The surface this binder covers is built mostly from helices of the target, a globin from an unclassified Phenylobacterium. Globins are best known as heme-binding proteins. Nonpolar side chains form the middle of the surface, with acidic and basic residues among them, and a short glycine-containing loop lies at one edge. The binder is a 92-residue minibinder made of three helices.

Target sequence: MSDLVAQSLEAVAEKVGDPGSRIYARLFAAFPDMEPLFWRDASGSIRGEMLAVAFQCLLDLDGAYAENFIRAERLNHDGFGVDPVAFQSFFPIVMETCREILADDWTGEMQTAWDQRLRRIAALTLGGA

Starting binder sequence: PSPKVQEIFEMLLKMFIRNYILYKKNFEKVIDKYMEENGISDVDEGERLEVKREYLRQDFYKILDEVFDLTEEEKEQLRKLMDENVDEILEQ

A model of the two together, with the target as the first chain:
């Protein structure tokens, strides 16, 4: 396997299963004003859907509509007045959560691969901001 | 509408509904600011609802133009679908 981002996500799943609760805990610690926004998401299905899209983007940037989805999500969040810093921080927060879970299993090569992947995603969402 | 147009519309409508549910309070502030910037004041609840419809339609059209590689016919079909369905978003 040559995709270290995919390998790290597989290792996270083997170690803890779904890292979603840890990802959102880190998001809310960094952006406390976001937590009340999910008051209507009692089942967690909205959080799960957002995370599934993010994983699809991390794993398959060349997939049908993946790049268009990220761009559309960015613009739609702007239209709803969401803090662009909070939106832009989601993918780094996923990486940091995965790194925390893997602990000593996180390698410098994984870090390099994630940095490259995050730069590609940032180019789609930040527009050089 | 073509399968391509239907698929894009279903994706975008689902995104709008999800983000409206999450960010409804922020959206009220956005609408207040939009009205102020455009000199719209002293509206009743029905008039404010129409402002929200127009805002969402324009946001949707902007996304079509900036994000997707679409023919003008495809854009027209998507604009019509949005016009017909904008209240599904606001009824949340």
């Amino acid at each position: 396997m040559s995709d270290l981002v995919a390998q790290s996500l597989e290792a996270v799943a083997e170690k803890v299963g779904d890292p979603g609760s840890r990802i959102y805990a880190r998001l809310f610690a960094a952006f406390p004003d976001m937590e009340p926004l999910f008051w209507r998401d009692a089942s967690g299905s909205i959080r799960g859907e957002m995370l599934a899209v993010a994983f699809q983007c991390l794993l398959d940037l060349d997939g049908a509509y993946a790049e268009n989805f990220i761009r559309a999500e960015r613009l739609n969040h702007d239209g709803f007045g969401v803090d662009p810093v909070a939106f832009q921080s989601f993918f780094p927060i996923v990486m940091e959560t995965c790194r925390e879970i893997l602990a000593d299993d996180w390698t410098g090569e994984m870090q390099t691969a994630w940095d490259q992947r995050l730069r590609r995603i940032a180019a789609l969402t930040l527009g050089g901001a | 509408p073509s399968p391509k147009v239907q698929e894009i519309f279903e994706m975008l409508l689902k995104m709008f509904i999800r983000n409206y549910i999450l960010y409804k309070k922020n959206f009220e502030k956005v609408i207040d600011k939009y009205m102020e910037e455009n000199g719209i004041s002293d509206v009743d609840e029905g008039e404010r609802l129409e402002v929200k419809r127009e805002y969402l339609r324009q946001d949707f059209y902007k996304i079509l133009d900036e994000v997707f590689d679409l023919t003008e016919e495809e854009k027209e079909q998507l604009r019509k679908l949005m016009d017909e369905n904008v209240d599904e978003i606001l009824e949340q």

On the target, L37, F38, I46, M50, F69 and F80 supply much of the greasy area. E49 and E73 bring negative charge, R40 brings positive charge, and G79, G81 and V82 line the edge. The binder's helix 1 does much of the work. M11 and M15 lie along it toward F69, F16 and Y20 meet F80, R18 pairs with E49 and E73, and L22 sits against F38 and I46. Just after it, Y23 reaches L37, H77, F80 and V82. Helices 2 and 3 add contacts around F80, the glycines, L75 and N68.

Everything here, structures and outcomes alike, is computed: the poses are modelled, and binding is judged from a model's view of the interface, not measured in a laboratory. Each trial edits the parent, meaning the best design so far. An edit is carried forward only if its trial is predicted to beat the parent.

## Trial 1: V67M

The V67M form of the binder is predicted to grip the target about as tightly as the parent, so V67 stayed. This residue lies near the end of helix 3, where valine touched the target's N68, R71 and A72. Methionine kept only N68, while the neighboring F68 gained a backbone hydrogen bond to N68. Both side chains are nonpolar, which may be why the swap cost so little.

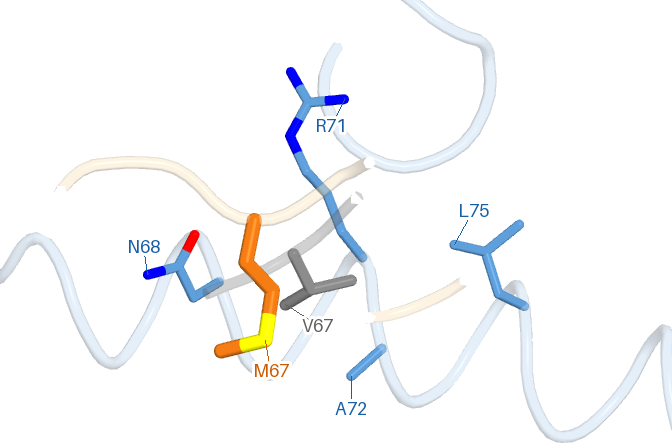
V67M beside the target's N68, R71, A72 and L75 (blue), with the old side chain in gray and the new one in orange. Throughout, dashed lines are the polar contacts of just the one model drawn; only those that persist from model to model count as bonds in the text.

## Trial 2: N26D

Carrying N26D, the binder is predicted to bind better than the parent, so D26 was carried forward. Position 26 is near the start of helix 2, facing the target's edge loop. The asparagine side chain had hydrogen-bonded to the backbone of G81; the aspartate lay against V82 instead. Elsewhere, M15 picked up F69 and L22 picked up L37. Losing a hydrogen bond would not suggest a gain, and the contacts don't settle where it came from.

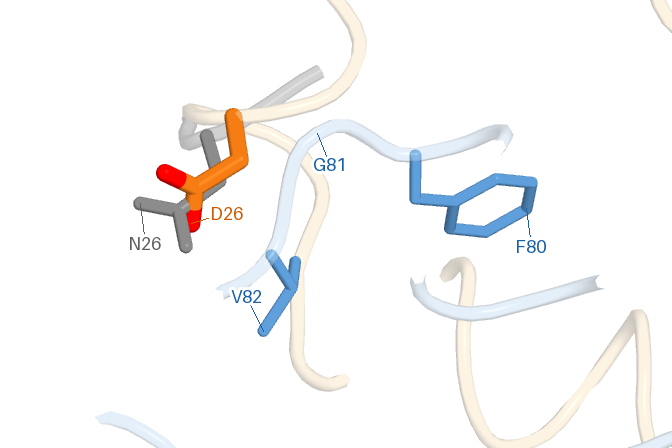
N26D near the target's F80, G81 and V82.

## Trial 3: K24E + L56P

On this prediction, K24E + L56P would make binding no different to speak of, and neither edit was kept. At the start of helix 2, K24 had sat near R40, positive facing positive. E24 formed a salt bridge with R40. In helix 3, L56 had rested on F80, and P56 lost that contact. F16, N19 and L22 also gave up some of theirs. The favorable charge pairing may have been offset by these losses, though the pair of edits can't be separated.

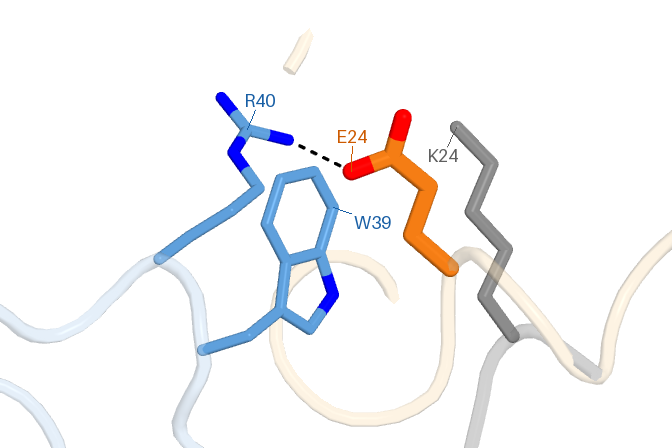
K24E beside the target's W39 and R40.

## Trial 4: L22I + D26P

L22I + D26P, compared with the parent, is predicted to enhance affinity for the target, and both edits were carried forward. Near the end of helix 1, I22 kept the nonpolar contacts of the old leucine with L37, F38 and I46. In helix 2, P26 left V82 and met L37. Replacing a charged side chain with a nonpolar one beside L37 may have helped, but the edits came together and neither can claim the gain. Some contacts made by M15, V30 and D59 disappeared even so.

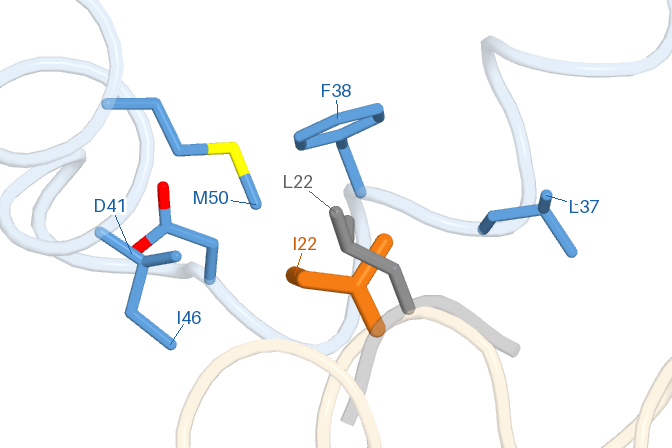
L22I among the target's L37, F38, D41, I46 and M50.

## Trial 5: M11L + I22R + E66N

In the M11L + I22R + E66N variant, the binder's predicted hold on the target is far weaker, and the parent stood. L11, in helix 1, still touched F69, as methionine had. N66, in helix 3, kept only a faint contact with L75. R22 lost L37 but stayed against F38, I46 and M50. A likely contributor is the positive charge placed among those nonpolar residues, although three edits changed at once.

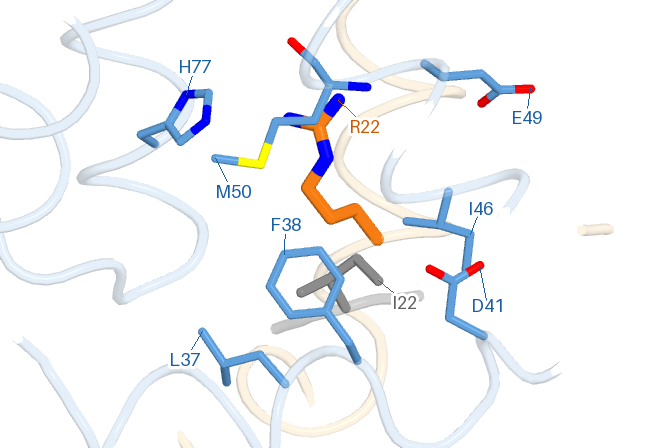
I22R with the target's L37, F38, D41, I46, E49, M50 and H77.

## Trial 6: K24D + K62W

The K24D + K62W form of the binder is predicted to grip the target about as tightly as the parent, and neither edit was kept. D24 removed the like-charge approach to R40 but made only slight contact with R40 and W39, with no salt bridge. In helix 3, K62 had scarcely met L75, whereas the large, aromatic W62 rested firmly on it. That added contact brought no predicted gain, and the contacts don't say why.

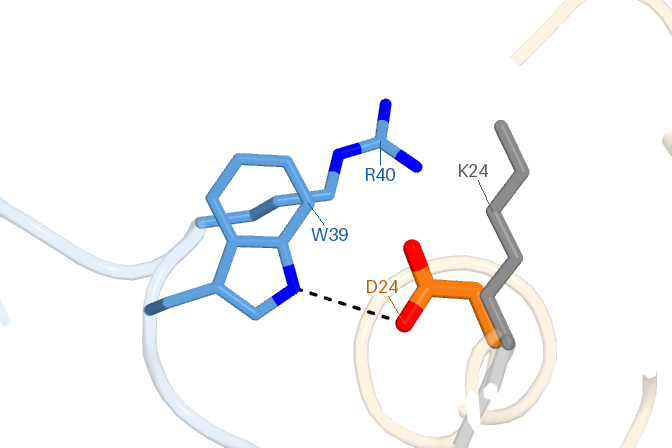
K24D near the target's W39 and R40.

## Trial 7: R18K + I21V + I22V

Carrying R18K + I21V + I22V, the binder is predicted to bind much like the parent, which was retained. All three positions are in helix 1. K18 preserved the salt bridge with E73 and the contacts with I46, E49 and M50. V21 kept its backbone hydrogen bond to R40, and V22 stayed on L37, F38 and I46 while adding M50. Each swap conserved charge or nonpolar character, which probably explains the small effect.

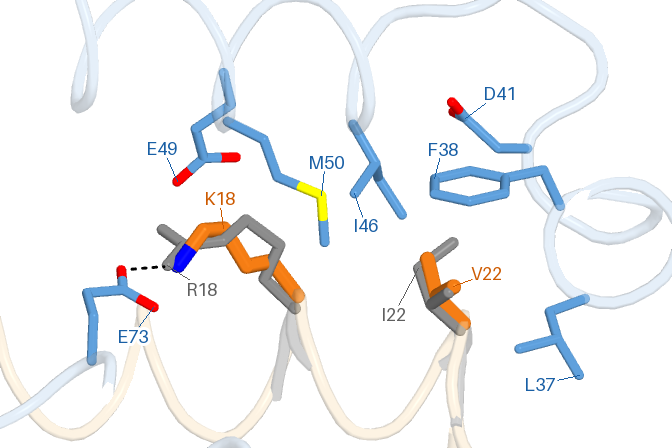
R18K and I22V with the target's L37, F38, D41, I46, E49, M50 and E73.

## Trial 8: R18K + I21K

On this prediction, R18K + I21K would make binding no different in any clear way, so the parent remained. K18 again held its salt bridge with E73, though it moved off I46 and M50 and reached V53. I21 had touched R40 and I46 and bonded to R40 through its backbone. K21 gave up R40, stayed on I46 and formed a salt bridge with E49. That new charge pairing may have made up for what was lost.

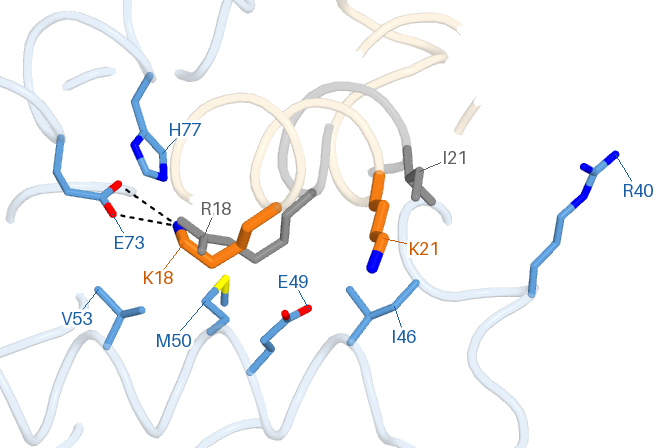
R18K and I21K around the target's R40, I46, E49, M50, V53, E73 and H77.

## Trial 9: F16Y + L56Y

F16Y + L56Y, compared with the parent, is predicted to reduce affinity for the target, and neither edit was carried forward. In helix 1, F16 had touched N76 and F80; Y16 kept N76 but lost F80. In helix 3, Y56 still met F80, as leucine had. Tyrosine's added hydroxyl makes it bulkier and more polar than phenylalanine, which may suit the spot by F80 less well. The companion edit leaves that uncertain, and R18, I21 and I22 lost contacts too.

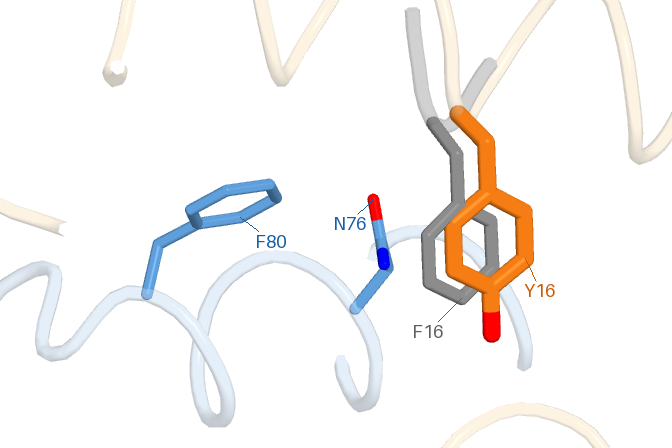
F16Y beside the target's N76 and F80.

## Trial 10: I22R + I63T

In the I22R + I63T variant, the binder's predicted hold on the target is weaker, and the parent stood. R22 formed a salt bridge with E49 and touched I46 and M50, but lost L37 and F38. In helix 3, I63 had covered A72, L75 and N76; the smaller, more polar T63 kept only A72. Lost nonpolar contact at both positions may have outweighed the new charge pairing. The trial can't divide the blame between them.

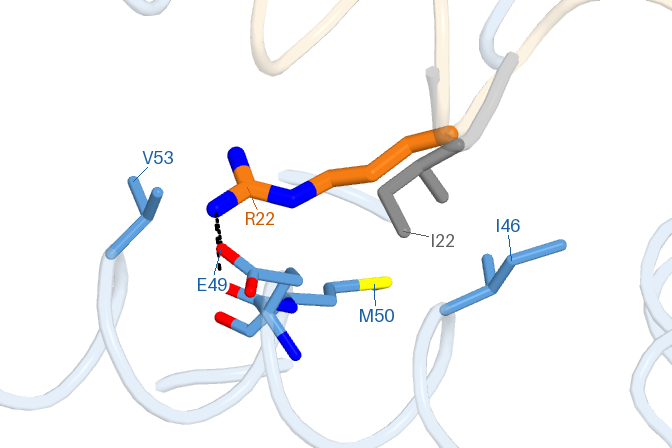
I22R with the target's I46, E49, M50 and V53, the old binder laid onto the new pose.

## Trial 11: I21Q + Y23E

The I21Q + Y23E form of the binder is predicted to grip the target far less tightly, so neither edit was kept. Q21 held on to I46 but lost R40, including the backbone hydrogen bond. Y23, in the loop after helix 1, had met L37, H77, F80 and V82 and hydrogen-bonded to H77. E23 kept only F80 and V82. Trading a broad aromatic ring for a charged side chain probably hurt here, though Q21 may share the cost.

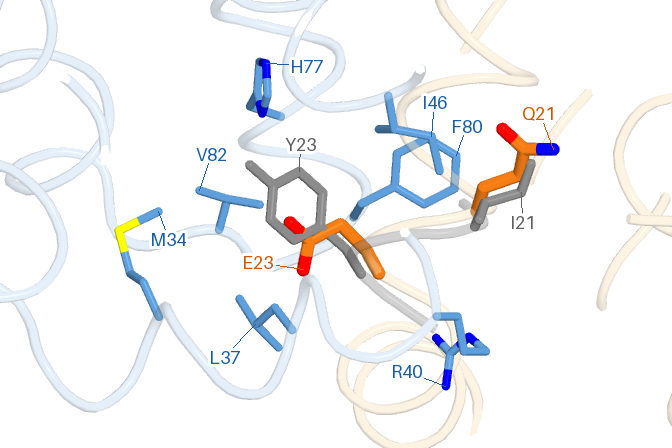
Y23E and I21Q near the target's M34, L37, R40, I46, H77, F80 and V82.

## Trial 12: M11R + K14Q + Y55H

Carrying M11R + K14Q + Y55H, the binder is predicted to bind about as well as the parent, which stayed in place. R11 still lay on F69, and its side chain hydrogen-bonded to the backbone of A64. K14, also in helix 1, had only grazed E49, and Q14 lost even that. In helix 3, H55 gave up the tyrosine's hydrogen bond to the backbone of G79. The new bond at position 11 may have balanced the lost one.

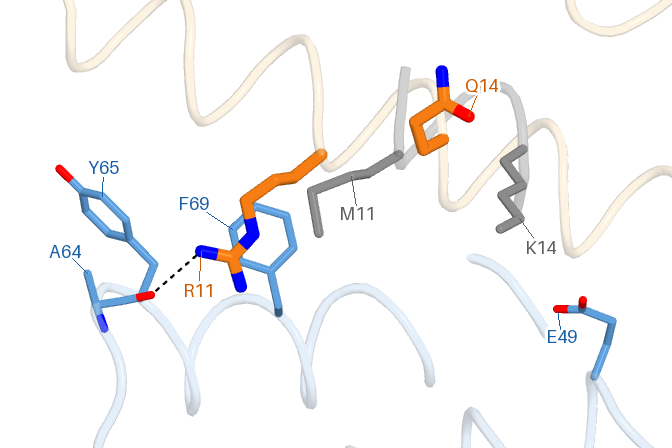
M11R and K14Q beside the target's E49, A64, Y65 and F69.

## Trial 13: L56I + K62Q

On this prediction, L56I + K62Q would make binding no different beyond the margin of doubt, and neither edit was kept. Both positions are in helix 3. I56 lost the contact that leucine had made with F80, while Q62 touched L75 as lightly as lysine had. Y23 gained M50, and D59 gained a hydrogen bond to N76. Those gains may have covered the loss at F80.

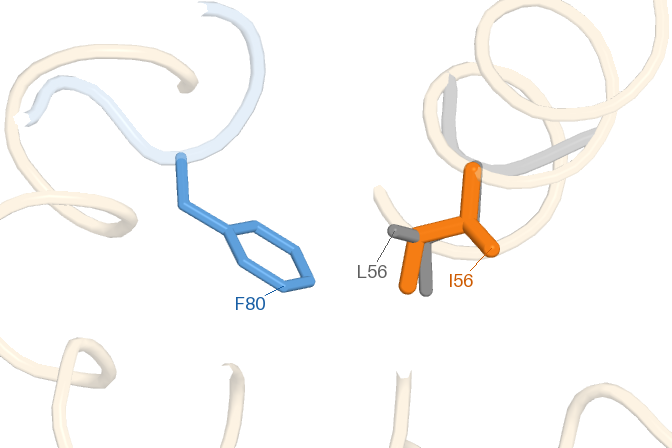
L56I beside the target's F80.

## Trial 14: F27Y

F27Y, compared with the parent, is predicted to preserve affinity for the target, more or less, and F27 was retained. This helix 2 residue rests on F80 and also shares a hydrogen bond with it, backbone to backbone. Y27 kept both. The aromatic ring was conserved, and that bond doesn't involve the side chain, which fits the small effect. Y55 lost its hydrogen bond to G79 without a clear predicted penalty.

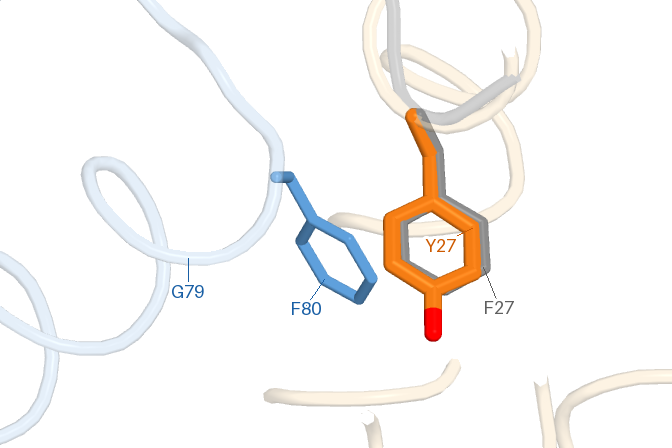
F27Y with the target's G79 and F80.

## Trial 15: N19H

In the N19H variant, the binder's predicted hold on the target is essentially unchanged, so N19 stayed. From the middle of helix 1, asparagine hydrogen-bonded to E73 and N76 and touched F80. Histidine kept all of this and also reached H77. Both side chains are polar and can hydrogen-bond, a likely reason that the exchange was tolerated. The extra contact gave no clear benefit.

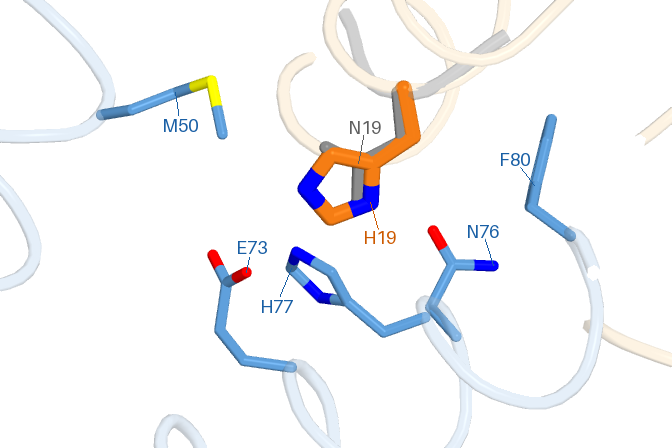
N19H near the target's M50, E73, N76, H77 and F80.

## Trial 16: Y23M + K24E

The Y23M + K24E form of the binder is predicted to grip the target far less tightly, and the parent stood. M23 still touched H77, F80 and V82, but L37 and the hydrogen bond to H77 were gone. E24 formed a salt bridge with R40, which evidently did not compensate. Methionine is nonpolar but can't replace tyrosine's hydroxyl or its ring, a plausible reason for the drop. With two edits, that remains an inference.

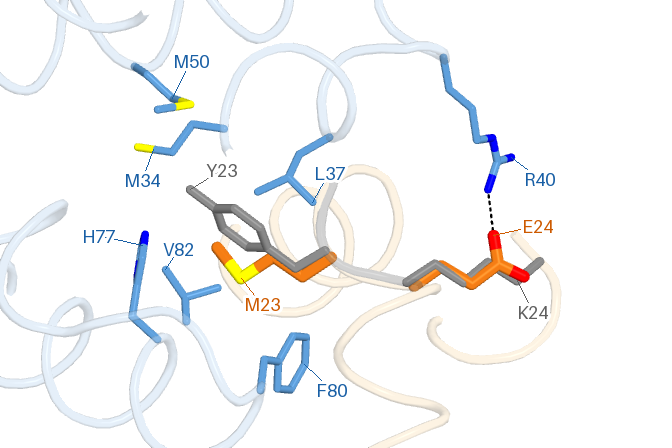
Y23M and K24E with the target's M34, L37, R40, M50, H77, F80 and V82.

## Trial 17: K24Q + V30S + D59L

Carrying K24Q + V30S + D59L, the binder is predicted to bind better than the parent, and all three edits were carried forward. Q24 removed the positive charge near R40, touching it only lightly. In helix 2, S30 hydrogen-bonded to the backbones of G79 and G81, where valine had made slight contact. In helix 3, L59 settled on G79 and F80, where aspartate had made little contact. A nonpolar side chain suits F80 better than a charged one, but the gain belongs to the trio.

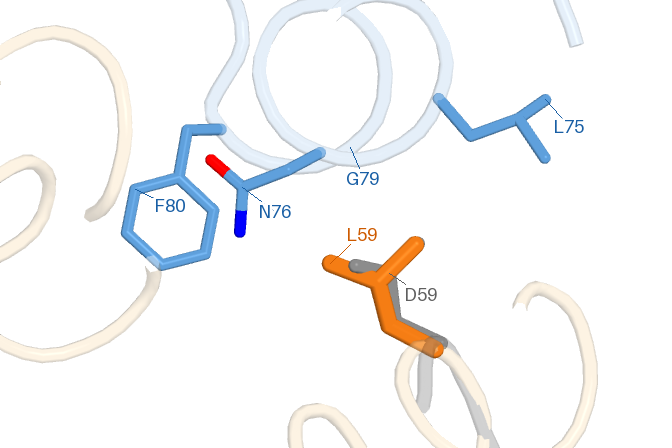
D59L beside the target's L75, N76, G79 and F80.

## Trial 18: I22L

On this prediction, I22L would make binding weaker, so I22 stayed. Leucine kept F38 and I46 and gained M50, but lost L37. The two side chains match in size and polarity, so the difference probably lies in their shape and in the lost contact with L37. This was a single edit, so the predicted drop can be assigned to position 22.

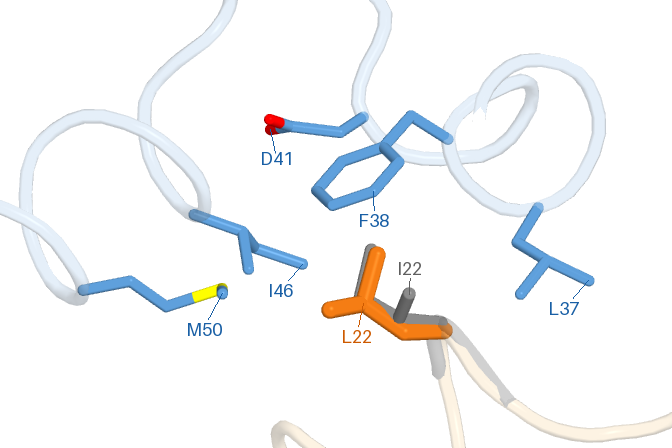
I22L among the target's L37, F38, D41, I46 and M50.

## The final design

The overall best is the parent left after the last trial. It carries L22I, K24Q, N26P, V30S and D59L relative to the start, and is predicted to bind far better than the starting design.

Final binder sequence: PSPKVQEIFEMLLKMFIRNYIIYQKPFEKSIDKYMEENGISDVDEGERLEVKREYLRQLFYKILDEVFDLTEEEKEQLRKLMDENVDEILEQ

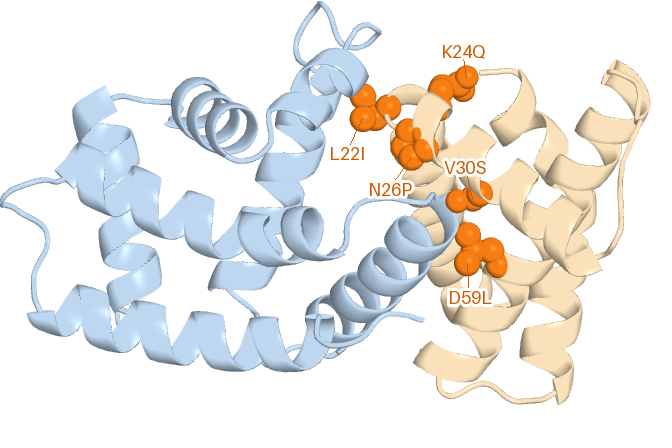
The whole final complex, with the target pale blue, the binder pale orange and the side chains that differ from the start shown as orange spheres.

## What this target wants from a binder

The predictions favor a nonpolar side chain at position 22, facing L37, F38 and I46. Isoleucine is the best supported: leucine was worse when tested alone, and valine held level alongside other conservative edits. Arginine appeared in two losing combinations, even with a salt bridge to E49 in one, so charge is best avoided there.

Keep tyrosine at position 23. Glutamate and methionine each lost L37 and the hydrogen bond to H77, and both combinations fell far behind. Phenylalanine at 16 also looks worth keeping, with more doubt, since its tyrosine version was tried only beside another edit.

Around F80 and the glycines, the final design uses S30 for hydrogen bonds to the backbone and L59 for nonpolar contact. They succeeded together with Q24, so their separate worth is unknown. At 26, aspartate improved on asparagine by itself, and proline followed in a winning pair.

Position 18 wants a positive charge near E73, and lysine seems to serve about as well as arginine. Position 24 needs no lysine, but a salt bridge from there to R40 brought no clear gain. Positions 19, 27 and 67 tolerated similar side chains when tested singly. Position 56 could lose its contact with F80 in mixed trials without an evident penalty.

Above all, the predictions favor protecting the nonpolar and aromatic contacts around L37 and H77 before adding charge pairs at the rim. A new contact, by itself, is no promise of tighter binding.